Designing a nanobody against a Clostridium glycosyltransferase

A surface that mixes nonpolar side chains with charges of both signs poses a chemical problem: a binder must cover the greasy parts without leaving polar groups buried and unpaired. Here that surface lay across helices and loops of a Clostridium glycosyltransferase family A protein.

Target sequence, possibly a single domain: MNYIEKALVSFICWNRAGLNARNLNALLKSTDDFELYIIDSNSSDDTWEFIKTLNDKRIKEIKKFDLNRGCAYAINYIMSKRKSNFFSFR

Starting nanobody: EVQLVESGGGLVQAGGSLRLSCAASGSNFEDSALRWYRQAPGKQRELVASILNEHTINYVDSVKGRFTISRDNAENTLYLQMNSLKPEDTAVYYCWDFDPNNGGKKYWGQGTQVTVSS

Predicted complex (target, then binder):
Amino acid sequence: MNYIEKALVSFICWNRAGLNARNLNALLKSTDDFELYIIDSNSSDDTWEFIKTLNDKRIKEIKKFDLNRGCAYAINYIMSKRKSNFFSFR
Amino acid sequence: EVQLVESGGGLVQAGGSLRLSCAASGSNFEDSALRWYRQAPGKQRELVASILNEHTINYVDSVKGRFTISRDNAENTLYLQMNSLKPEDTAVYYCWDFDPNNGGKKYWGQGTQVTVSS
Repeated sequence: MNYIEKALVSFICWNRAGLNARNLNALLKSTDDFELYIIDSNSSDDTWEFIKTLNDKRIKEIKKFDLNRGCAYAINYIMSKRKSNFFSFR
Repeated sequence: EVQLVESGGGLVQAGGSLRLSCAASGSNFEDSALRWYRQAPGKQRELVASILNEHTINYVDSVKGRFTISRDNAENTLYLQMNSLKPEDTAVYYCWDFDPNNGGKKYWGQGTQVTVSS
């Protein structure tokens, strides 16, 4: 039995709302099929406002942490949810 | 600077349709995240619909199936097609543009009145 594993994409962000918006727009336009986790590490700019309304069937979770716990924590959170052939860091 | 001008509001009977337009002037429309908000008398401004691109579109539950958001990047215009209108859709409708350049900037239109009579 052959499986085609979906790429796992993690988008981990802290502030830089403009950059986050540009990168997510590019990702959601250009990619075929993947599983996307979007983590906001407690941004204080408009990052959360932008990402919280995103709706795409490839988005598995949009999560805002109540503290900025760093990138390693966010990755470990995502790893506890899924195993994948692909990572993305912010 | 981005300027946003809404049009297409008016008075319509329940069950009717309206098409709102938001003309943008300035830069980088195709890179912007765009939204429609509305504010009914005595209520907080609320999200109605959002569009990032043709594949990334969101609606609040109360308008799903009745409203369609779209964008025309060649004309720098955001649209909201509103069908099967109800009296509870009565509000001032605002265009919202999030320009991702220079750290990201938000812009609001001045609003257009939609009144749905029963």

Every structure was computed, and every effect reflects how a predicted interface was rated, with nothing measured. Numbering runs sequentially along each chain and follows no antibody scheme. All substitutions were in the nanobody's binding loops, CDR1 to CDR3, and each round was compared with the working design, the best so far.

Round 1 changed R to N at position 35 in CDR1 and W to L at position 96 in CDR3, and ranked worse. Binder R35 had hydrogen-bonded to target T53 and the backbone of E49 and F50, while W96 only grazed target E49. Asparagine may have been too short, but no reliable pose emerged to confirm this.

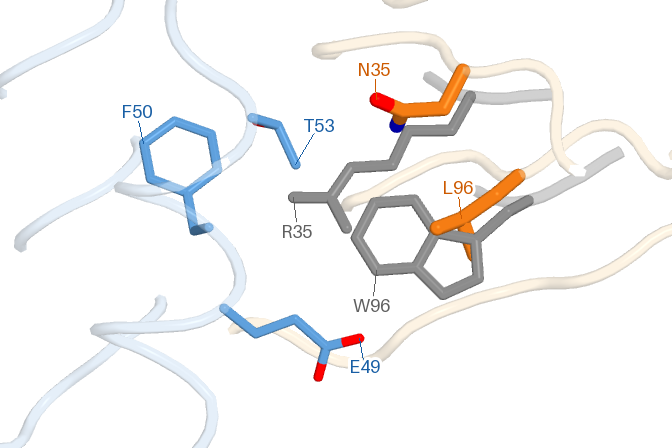
Substitutions R to N at position 35 and W to L at position 96 near target E49, F50 and T53, with old side chains gray, new ones orange and target residues blue. Only one of the repeated predictions is pictured each time, with dashes for its possible hydrogen bonds; the description keeps to bonds found in a majority of the models.

Round 2, F to Y at position 98 and P to A at position 100, was predicted to diminish binding greatly. In CDR3, F98 had rested against target A17, G18, A21 and F50, and P100 against target G18 and R22. The variant's placement was uncertain, though a hydroxyl might suit that nonpolar patch poorly.

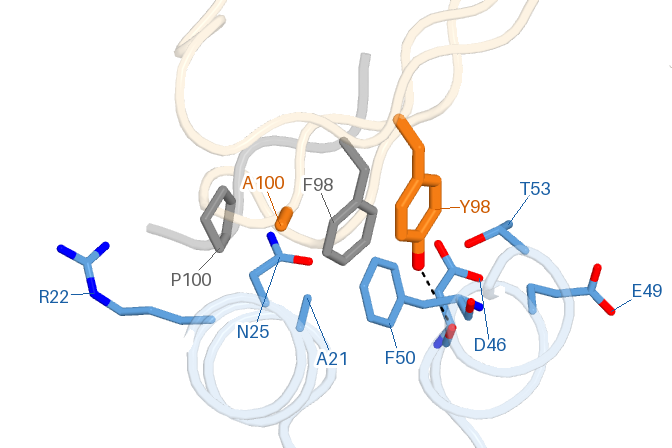
F to Y at position 98 and P to A at position 100, near target A21, R22 and F50.

Round 3 combined N to F at position 53 in CDR2 with N to K at position 101 in CDR3, and ranked far worse. The asparagines had hydrogen-bonded to target N25 and R22, respectively. Phenylalanine cannot replace such a bond, and lysine may have repelled the arginine, but the pose was unreliable.

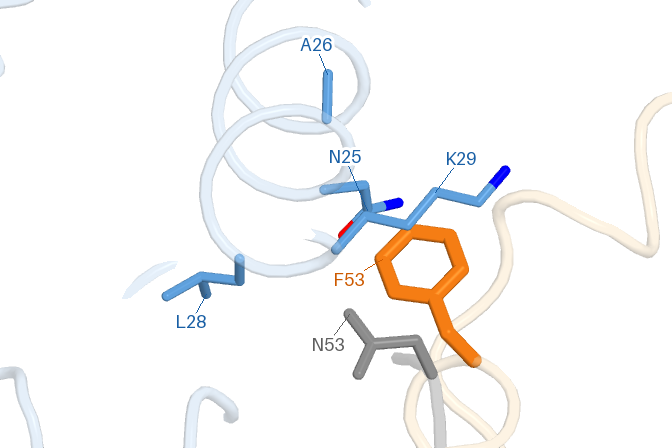
N to F at position 53, near target N25, L28 and K29.

In round 4, L to T at position 52 and G to T at position 103 were predicted to diminish binding sharply. Binder L52 had lain against target N25 and F50, while G103 skimmed target A17 and G18. Lost leucine packing was a plausible cause, though no dependable complex was obtained.

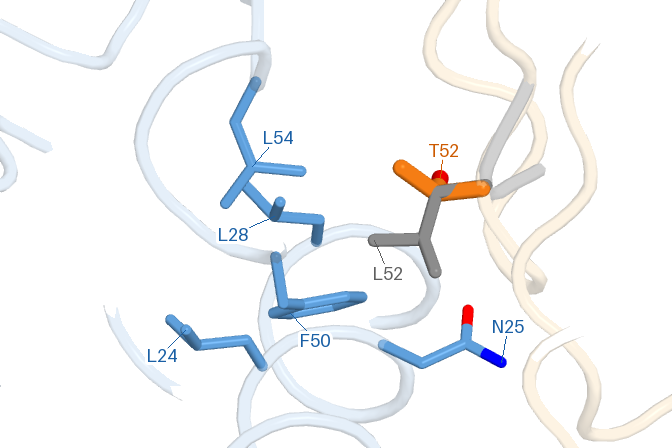
L to T at position 52, overlaid on the earlier pose near target N25, L28 and F50.

Round 5 changed I to F at position 57 and P to F at position 100, and ranked better. Position 57 kept its backbone hydrogen bond to target N55. Where proline had met target G18 and R22, the new ring covered A21, R22 and N25, perhaps filling the helix surface more fully. Binder H55 also reached target K29, while R35 lost its bond to target F50. Both substitutions were carried forward.

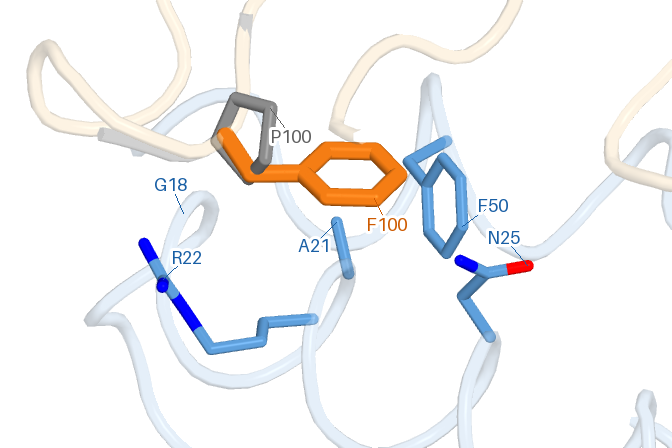
P to F at position 100, near target A21, R22 and N25.

Round 6, N to P at position 58 and F to V at position 100, ranked far worse. Binder N58 had touched target N55. With no trustworthy pose, one could only infer that proline distorted CDR2 or that valine covered too little of the target helix.

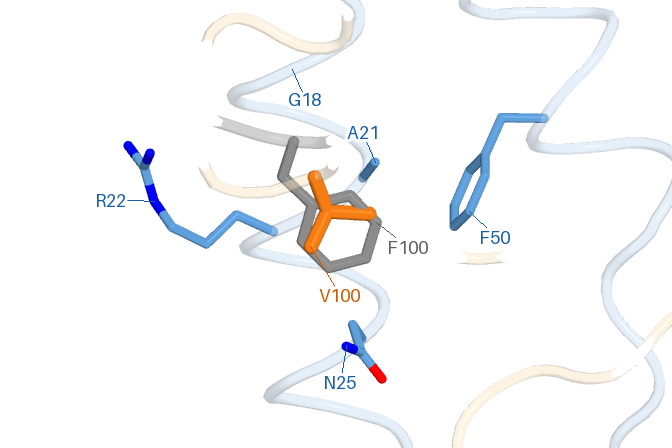
F to V at position 100, near target A21, R22 and N25.

Round 7 paired N to Y at position 53 with N to W at position 101, and was predicted to bind far worse. These asparagines had still bonded to target N25 and R22. Bulky rings may have crowded those polar contacts, although the variant could not be placed with confidence.

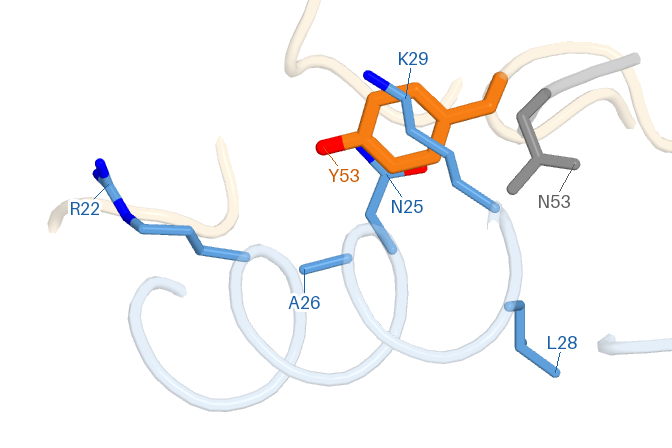
N to Y at position 53, overlaid on the earlier pose near target N25 and K29.

In round 8, F to I at position 98 and F to D at position 100 ranked far worse. Together the rings had covered target A17, A21, R22, N25, D46 and F50. Removing both probably cost much of that packing, and no convincing pose remained.

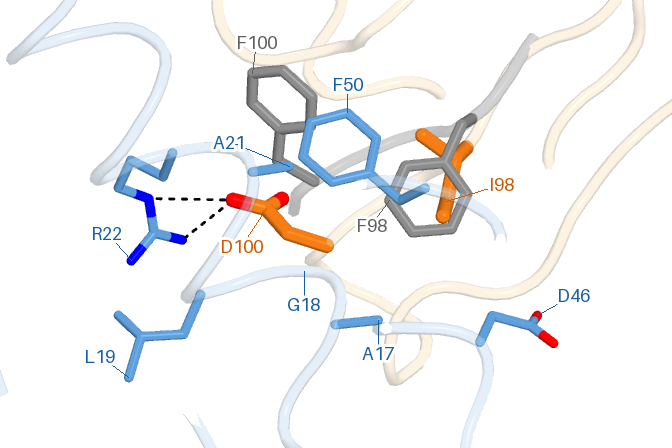
F to I at position 98 and F to D at position 100, near target A21, R22 and F50.

Round 9 changed H to R at position 55 and N to D at position 101, and was predicted to boost binding. Aspartate turned a hydrogen bond with target R22 into a salt bridge. Binder R55 kept histidine's contact with target K29 and added T31, despite approaching the target's positively charged R58. Either change could have helped, and both entered the working design.

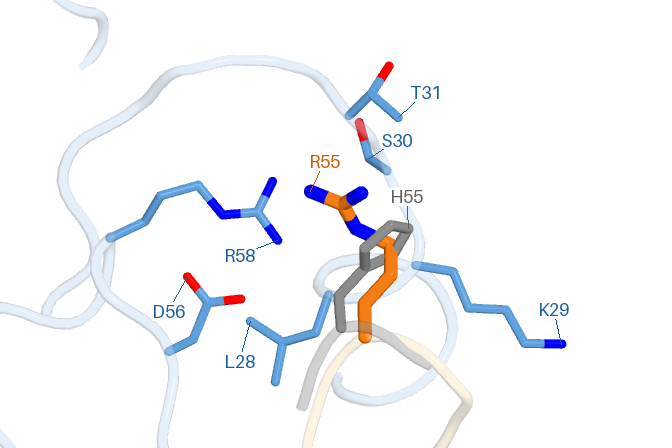
H to R at position 55, near target K29, T31 and R58.

Round 10, N to T at position 58 and F to Y at position 98, ranked far worse. Threonine lost the hydrogen bond to the target's T53 backbone. Tyrosine kept target F50 but traded A17 and A21 for D46, perhaps reflecting its greater polarity. Binder R35 also lost a salt bridge with target E49, and binder G103 a backbone bond with target G18.

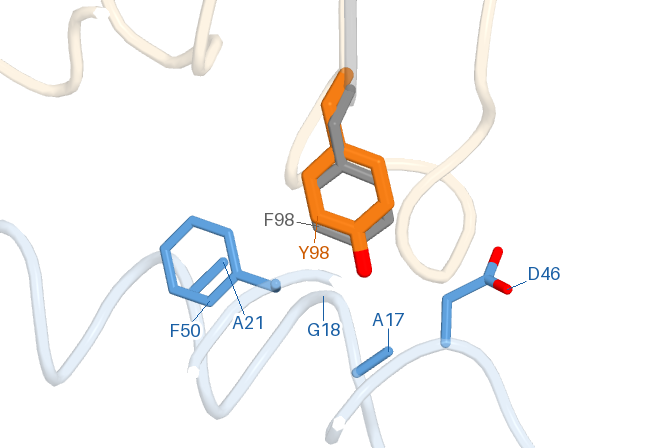
F to Y at position 98, near target A21, D46 and F50.

Round 11 introduced F to Q at position 57 and N to Y at position 58, and was predicted to bind worse. Both positions still contacted target N55, but tyrosine, like threonine before it, lacked the bond to the target's T53 backbone, suggesting that this bond mattered.

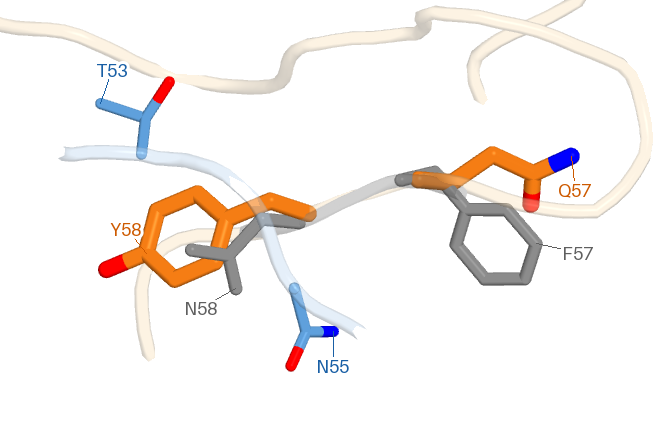
F to Q at position 57 and N to Y at position 58, near target T53 and N55.

In round 12, R to H at position 55 and F to P at position 100 ranked worse. Histidine only brushed the target, and proline kept target G18 and R22 but gave up A21 and N25. Binder N53 lost contacts too, and new polar links from binder D31 and T56 apparently did not compensate.

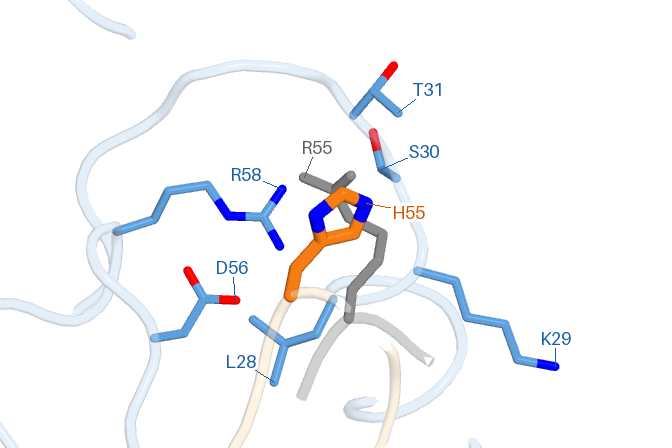
R to H at position 55, near target K29, T31 and R58.

Round 13 changed A to Q at position 33 and G to T at position 103, and ranked better. Glutamine kept alanine's packing against target F50 and reached its backbone with a hydrogen bond, a possible benefit of its longer, polar side chain. Threonine lost glycine's bond to target G18 and found no steady partner. Binder E30 and D31 gained salt bridges with target K29, and D31 left target R22 and replaced binder N53 in bonding to target N25. Both substitutions were kept, their separate contributions unresolved.

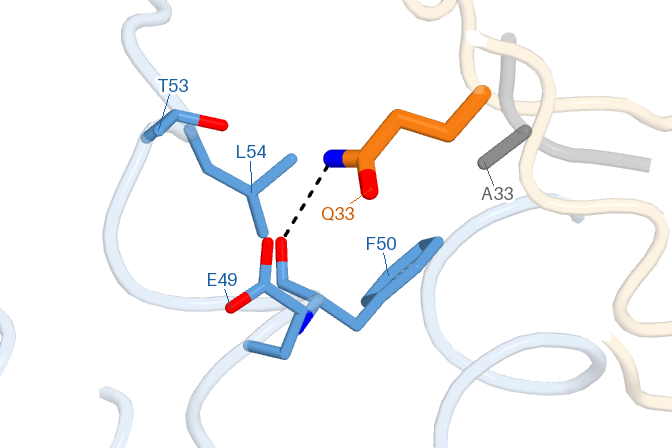
A to Q at position 33, near target E49, F50 and T53.

Round 14, Q to L at position 33 and F to I at position 57, ranked about the same. Leucine touched target F50 without the hydrogen bond, and isoleucine preserved the backbone bonds to target N55. New packing between binder L52 and target L54 may have offset the losses, which included binder E30's salt bridge. The working design stayed unchanged.

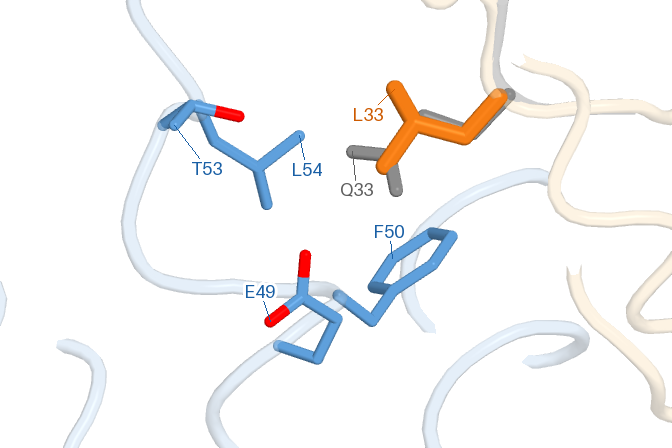
Q to L at position 33, near target F50 and L54.

Round 15 combined S to L at position 50 with R to A at position 55, and was predicted to diminish binding greatly. These CDR2 residues had hydrogen-bonded to target T53 and the K29 backbone, respectively. Neither new side chain could do so, a possible explanation that the uncertain pose left unconfirmed.

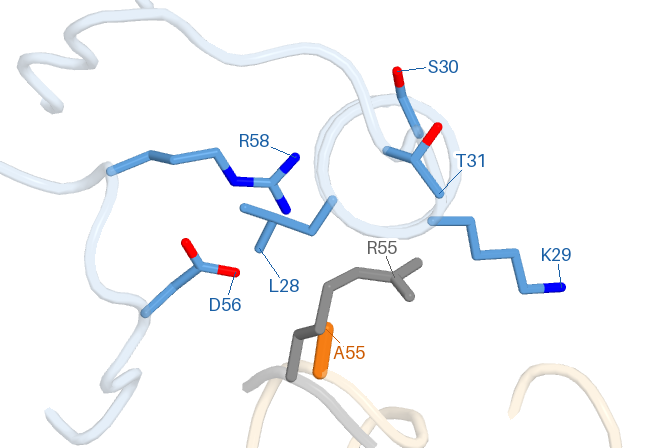
R to A at position 55, near target K29, T31 and R58.

In round 16, R to Q at position 35 and F to L at position 100 ranked far worse. Glutamine, shorter and neutral, lost the bonds to target E49 and scarcely reached T53. Leucine kept target A21 and F50 but exchanged R22 and N25 for A17. Binder S50, N53 and R55 also lost hydrogen bonds, suggesting a wider shift.

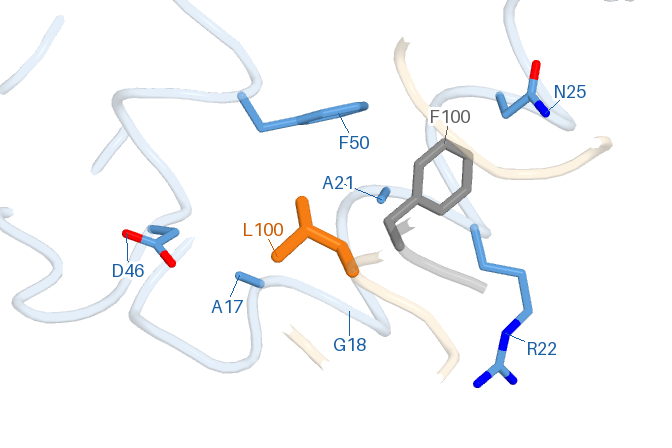
F to L at position 100, near target A17, A21 and F50.

Round 17 changed R to K at position 35 and F to P at position 98, and was predicted to bind far worse. Lysine retained the charge but lacked the branched head with which arginine had bonded to target E49 and T53. Proline removed the aromatic ring lying against target D46 and F50. Either loss might have been responsible, and the pose was unresolved.

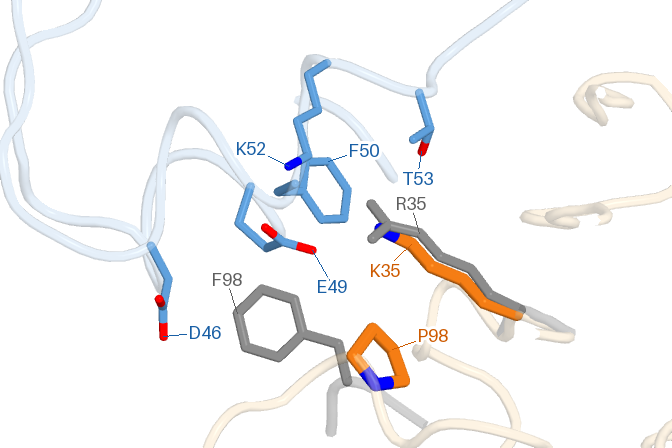
R to K at position 35 and F to P at position 98, overlaid on the earlier pose near target E49, F50 and T53.

The best design overall came from round 13 and included the substitutions of rounds 5 and 9. It ranked far better than the start, with a confidently predicted interface.

Final nanobody: EVQLVESGGGLVQAGGSLRLSCAASGSNFEDSQLRWYRQAPGKQRELVASILNERTFNYVDSVKGRFTISRDNAENTLYLQMNSLKPEDTAVYYCWDFDFDNTGKKYWGQGTQVTVSS

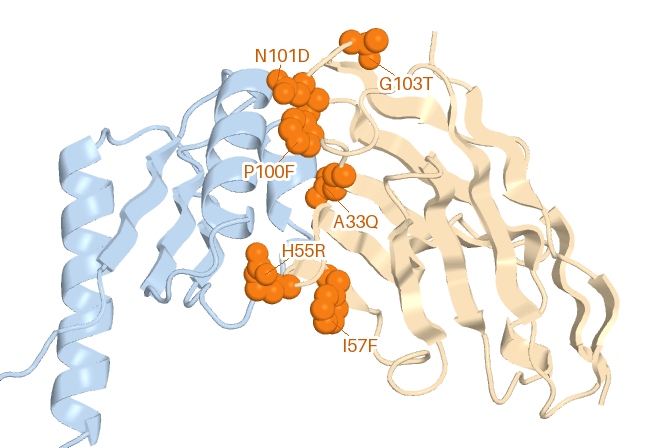
The whole final complex, with the target pale blue, the binder pale orange and side chains that differ from the start as orange spheres.

For this target, the predictions favored nonpolar packing supported by well-matched polar groups. Binder F98, F100 and L52 gathered around target F50, with F100 also covering target A21, R22 and N25. Opposite charges paired binder R35 with target E49, binder D101 with target R22, binder K106 with target D46, and binder E30 and D31 with target K29. In CDR2, small hydrogen-bonding side chains were favored at positions 50, 53 and 58, and a long arginine at 55. Position 57 bonded through its backbone and appeared to accept phenylalanine or isoleucine, while position 33 accepted glutamine or leucine.

The predictions argued against shortening binder R35, replacing the phenylalanines at 98 and 100, or putting bulky side chains at 50, 53, 58 or 101. Because substitutions always came in pairs, each of these single-position preferences remains an inference.